The target is a VOC domain-containing protein: MDIKLSQTFIAVDDHDKALAFYRDALGLEVRNDVGFEGMRWVTVGAPSQPDVDIVLEPPIGDPNASPADKEAAAELLAKGLLRGVIFGTGDCDATFERIRAAGGEVLQEPVDQPYGVRDCAFRDPSGNMVRFSQPRRQ

The starting nanobody, numbered sequentially along its chain: EVQLVESGGGLVQAGGSLGLSCSASGLSYIIGLMGWYRQAPGKQREFVARIFANGFTSYADTVKGRFTISRDNAKNTVYLQMNSLKPEDTAVYYCSSAQTSDREYWGQGTLVTVSS

All structures and binding effects described here are computed, and none has been measured.

## Variant 1: positions 28 and 98

The binder's Ser28, in CDR1, rests against target Pro50 and hydrogen-bonds to its backbone, while Ala98 in CDR3 only grazes target Asn32 and Val34. What happens on changing serine 28 to threonine and alanine 98 to lysine?

Prediction: The modelled interaction gets much weaker, and the starting design remains the baseline. No reliable pose emerges, so contacts cannot show which substitution is responsible.

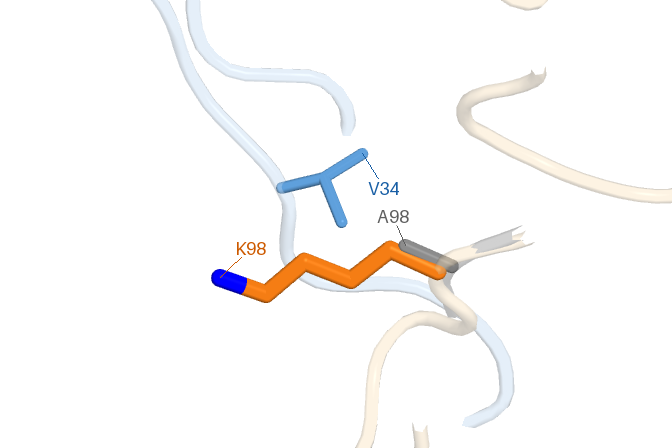
Alanine 98 to lysine near target Val34, overlaid on the earlier pose, with the old side chain gray, the new one orange and target residues blue. Throughout, dashed lines are the polar contacts of just the one model drawn; the description keeps to bonds found in a majority of the models.

## Variant 2: positions 50 and 98

In CDR2, the binder's Arg50 lies against target Phe36. What if arginine 50 to leucine accompanies alanine 98 to lysine instead?

Prediction: This variant is a better predicted binder and becomes the baseline. Leu50 keeps the Phe36 contact, and Lys98 settles against target Val34. Elsewhere, binder Tyr29 gains a hydrogen bond to the backbone of target Arg31, Phe52 reaches target Trp41, and Thr100 meets target Asn32. Leucine and the hydrocarbon stem of lysine plausibly suit their nonpolar partners, though neither can be credited alone.

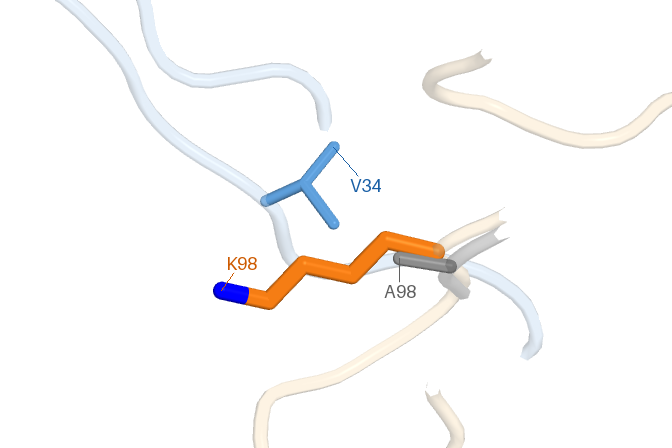
Alanine 98 to lysine, beside target Val34.

## Variant 3: position 28

The binder's Ser28 still touches target Pro50 and bonds to its backbone. How does a much larger side chain fare, with serine 28 to tyrosine?

Prediction: Computed binding hardly changes, and the baseline keeps serine. Tyr28 leans on Pro50 without the hydrogen bond, suggesting that the bond is dispensable or that the ring compensates.

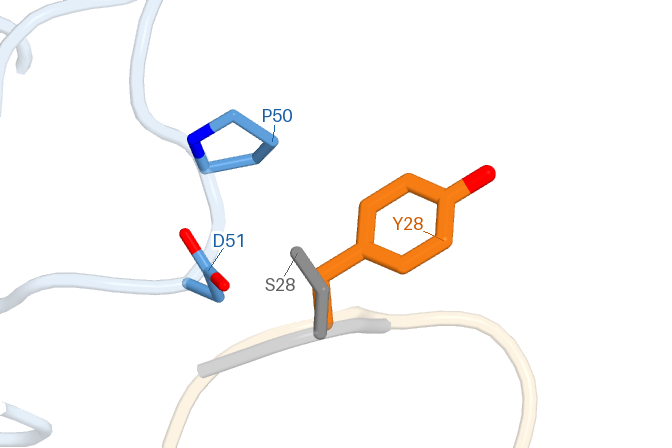
Serine 28 to tyrosine, with target Pro50 and Asp51.

## Variant 4: position 30

Ile30 in CDR1 contacts target Gln7, and its backbone hydrogen-bonds to target Asn32. Does swapping isomers, isoleucine 30 to leucine, matter?

Prediction: The variant is predicted to bind worse and is set aside. Leu30 retains the backbone bond but loses Gln7, and binder Tyr29 loses its bond to target Arg31. Isoleucine's particular shape may both fit Gln7 and position its neighbor.

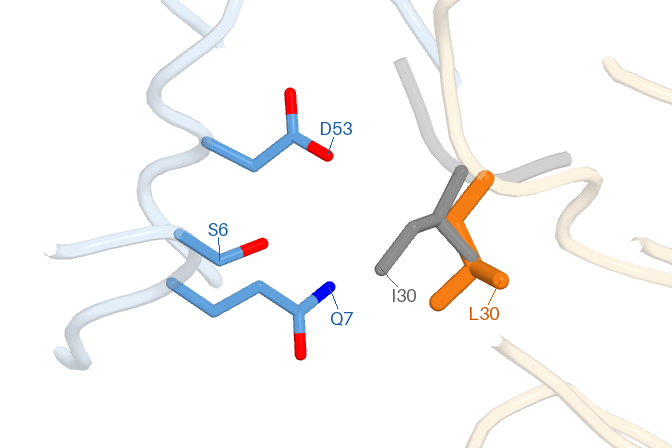
Isoleucine 30 to leucine, with target Ser6, Gln7 and Asp53.

## Variant 5: position 54

The binder's Asn54, in CDR2, sits against target Trp41. What follows from asparagine 54 to aspartate?

Prediction: The substitution is computed to be strongly unfavorable, so asparagine stays. The variant cannot be placed reliably on the target. One possible reason is the cost of stripping water from a negative charge beside an aromatic ring, on an already acidic target.

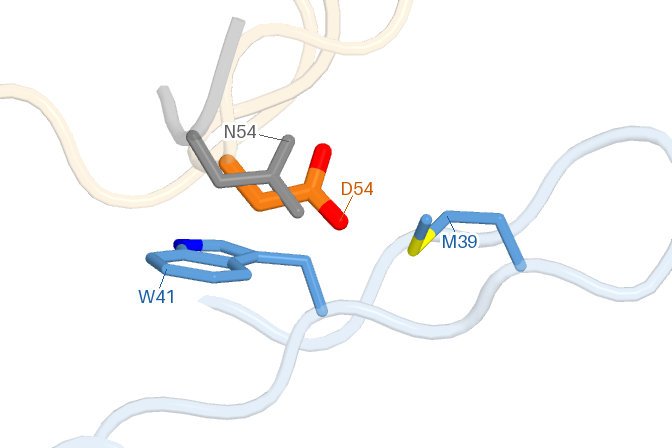
Asparagine 54 to aspartate, overlaid on the earlier pose near target Met39 and Trp41.

## Variant 6: positions 33 and 56

Leu33 in CDR1 touches target Val34, and Phe56 in CDR2 touches target Met39. What is the effect of leucine 33 to valine with phenylalanine 56 to glutamine?

Prediction: The result is a far poorer predicted binder, and neither substitution is kept. Both new residues reach the same partners, and the backbone of binder Ile30 gains a hydrogen bond to target Asp53. Shorter valine and polar glutamine may bury the nonpolar surface less well, but their effects cannot be separated.

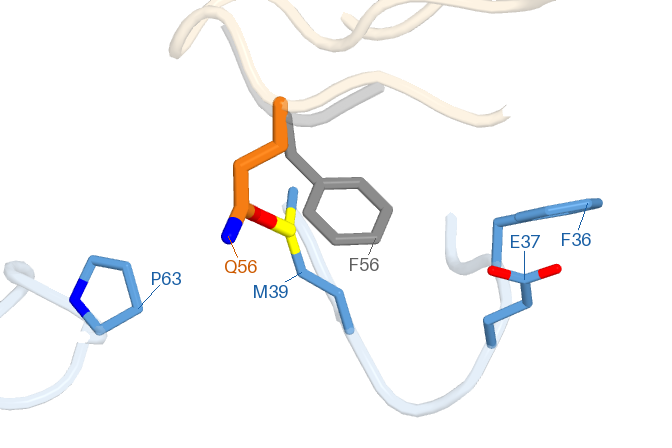
Phenylalanine 56 to glutamine, with target Phe36, Glu37, Met39 and Pro63.

## Variant 7: positions 100 and 101

In CDR3, Thr100 rests on target Asn32, while Ser101 just brushes target Asp33. How does the binder respond to threonine 100 to asparagine and serine 101 to tyrosine?

Prediction: Its modelled interaction gets far weaker, leaving the baseline unchanged. Tyr101 now lies against Asp33, but Asn100 leaves Asn32 and only skims target Asp33 and Val34. Binder Arg103 also loses its hydrogen bond to the backbone of target Val30. Together, the substitutions may unsettle CDR3 along this target strand.

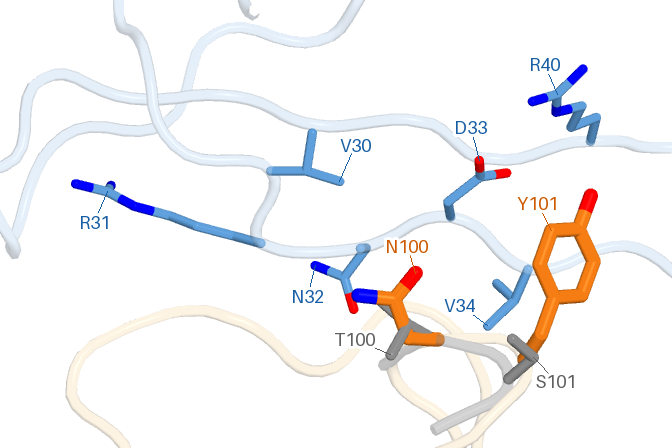
Threonine 100 to asparagine and serine 101 to tyrosine, with target Val30 through Val34.

## Variant 8: positions 30 and 56

The binder's Ile30 and Phe56 contact target Gln7 and Met39, respectively. What comes of isoleucine 30 to threonine plus phenylalanine 56 to methionine?

Prediction: The pair is computed to be unfavorable and is dropped. Met56 still meets Met39, and Thr30 keeps the backbone bond to target Asn32. However, the Gln7 contact disappears, as does the bond from binder Tyr29 to target Arg31. The same losses with Leu30 point toward position 30, although Met56 may contribute.

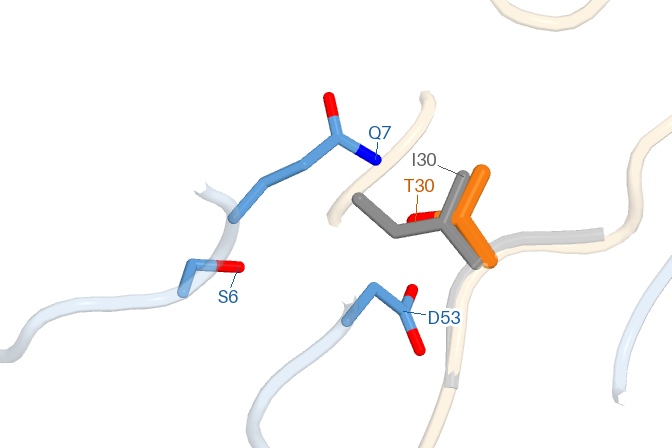
Isoleucine 30 to threonine, with target Ser6, Gln7 and Asp53.

## Variant 9: position 58

Ser58 in CDR2 touches target Phe36. What does serine 58 to phenylalanine do?

Prediction: The modelled interaction gets stronger, and Phe58 joins Leu50 and Lys98 in the baseline. The new ring contacts Phe36 and extends to target Glu37. It probably covers this aromatic patch more fully than a small, polar serine can.

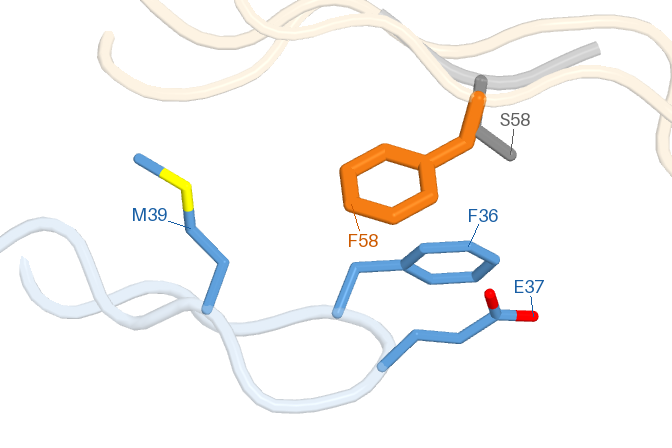
Serine 58 to phenylalanine, with target Phe36, Glu37 and Met39.

## Variant 10: position 99

Gln99 in CDR3 forms a backbone-to-backbone hydrogen bond with target Asp33. Does glutamine 99 to threonine make a difference?

Prediction: The variant is predicted to bind about equally well, and glutamine remains. Thr99 makes the same bond, which fits an interaction that depends mainly on the backbone.

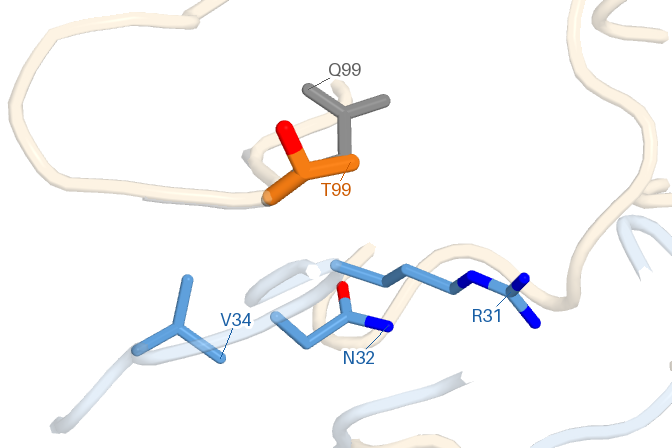
Glutamine 99 to threonine, with target Arg31, Asn32 and Val34.

## Variant 11: position 58

The binder's Phe58 lies across target Phe36 and Glu37. What if a hydroxyl is added, through phenylalanine 58 to tyrosine?

Prediction: The substitution is computed to be roughly neutral and is not adopted. Tyr58 keeps these contacts and hydrogen-bonds to the Phe36 backbone, while binder Phe56 loses touch with target Met39. Gain and loss may cancel, or the shared ring may be what matters.

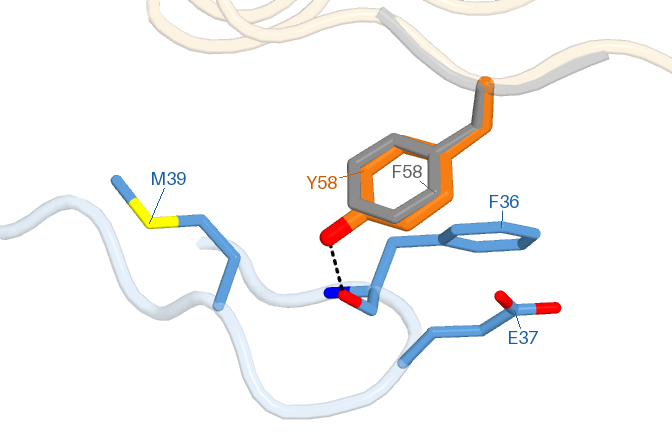
Phenylalanine 58 to tyrosine, with target Phe36, Glu37 and Met39.

## Variant 12: positions 57 and 99

Thr57 in CDR2 has no lasting contact with the target, whereas binder Gln99 pairs with the backbone of target Asp33. How do threonine 57 to serine and glutamine 99 to threonine fare together?

Prediction: Modelled binding stays about level, and the baseline stands. Ser57 likewise finds no steady partner. Thr99 preserves the backbone bond and here also touches target Asn32, apparently to little effect.

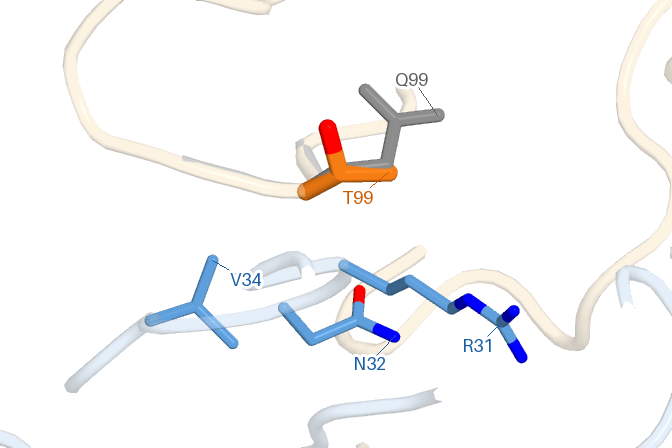
Glutamine 99 to threonine, near target Arg31, Asn32 and Val34.

## Variant 13: positions 31 and 50

Ile31 in CDR1 scarcely reaches target Asn32, and binder Leu50 sits against target Phe36. What happens with isoleucine 31 to phenylalanine and leucine 50 to phenylalanine?

Prediction: This variant is predicted to bind much worse and is discarded. Phe31 still only grazes Asn32, and Phe50 still meets Phe36, so the contacts do not explain the decline. Crowding by either ring is possible.

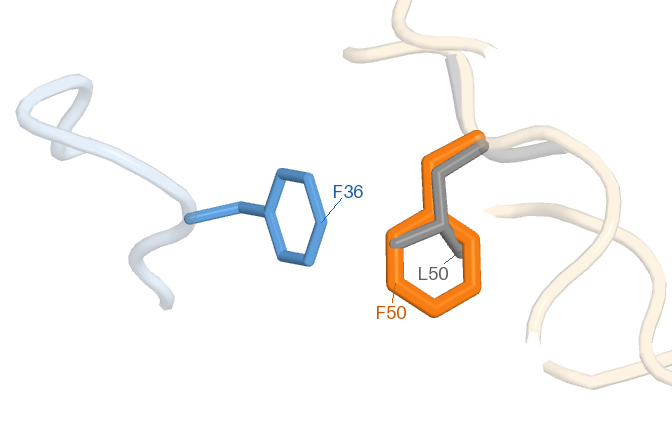
Leucine 50 to phenylalanine, beside target Phe36.

## Variant 14: position 28

The binder's Ser28 hydrogen-bonds to the backbone of target Pro50. What if its side chain is removed, with serine 28 to glycine?

Prediction: The computed interaction is essentially unchanged, and serine is retained. Gly28 merely brushes target Pro50 and Asp51, while binder Phe58 picks up target Met39. As with tyrosine here, the serine's bond appears inessential.

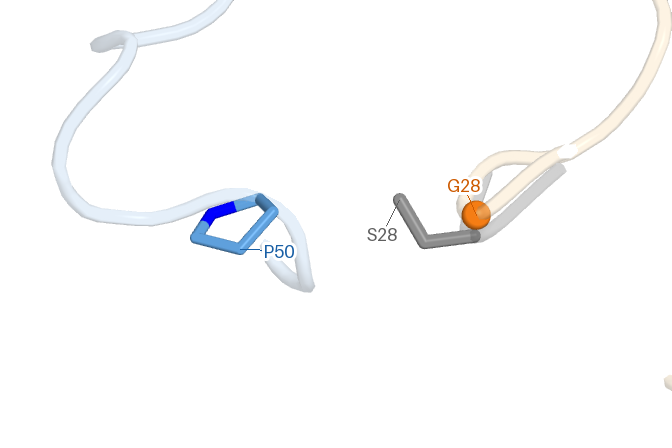
Serine 28 to glycine, beside target Pro50.

## Variant 15: positions 32 and 58

Gly32 in CDR1 hydrogen-bonds through its backbone to target Asn32, and binder Phe58 covers target Phe36 and Glu37. What results from glycine 32 to isoleucine with phenylalanine 58 to isoleucine?

Prediction: The pair yields a much poorer predicted binder and is not carried forward. There is no dependable pose to interpret. A branched side chain may not fit where glycine approaches the target, and losing the ring at 58 may also hurt.

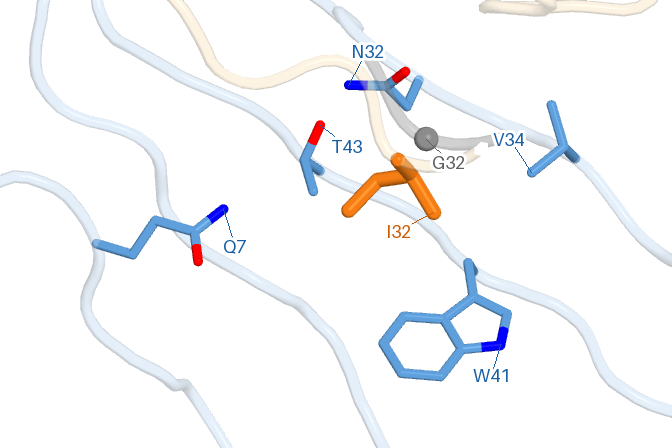
Glycine 32 to isoleucine, with target Gln7, Asn32, Val34, Trp41 and Thr43.

## What the predictions favor

The best design combines arginine 50 to leucine, serine 58 to phenylalanine and alanine 98 to lysine. It has a confidently modelled interface and is predicted to bind far better than the starting nanobody.

Its sequence: EVQLVESGGGLVQAGGSLGLSCSASGLSYIIGLMGWYRQAPGKQREFVALIFANGFTFYADTVKGRFTISRDNAKNTVYLQMNSLKPEDTAVYYCSSKQTSDREYWGQGTLVTVSS

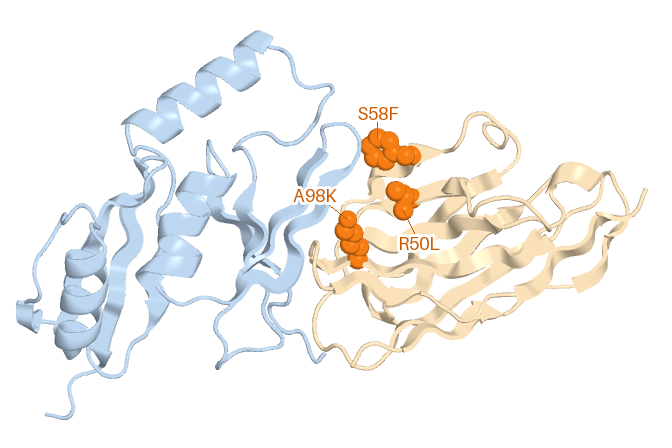
The whole final complex, with the target pale blue, the binder pale orange and side chains that differ from the start as orange spheres.

The predictions favor nonpolar cover for target Val34, Phe36, Met39 and Trp41, a patch spanned by binder Phe52. Around Phe36, the binder offers framework Phe47, Leu50 and an aromatic ring at 58, either phenylalanine or tyrosine. Its Leu33 and Lys98 meet Val34, Phe56 meets Met39 and target Pro63, and Ala53 and neutral Asn54 meet Trp41.

They also favor hydrogen bonds along the target strand from Val30 to Asp33, supplied by binder Tyr29, Arg103 and the backbones of Ile30, Gly32 and Gln99. Isoleucine is preferred over leucine at 30, whereas position 28 accepts tyrosine or glycine and 99 accepts threonine.

In the binder, the predictions argue against aspartate at 54. From paired substitutions only, they also suggest avoiding extra bulk at 31, 32 or 50, smaller or more polar residues at 30, 33 or 56, threonine at 28, and replacing Thr100 and Ser101 together.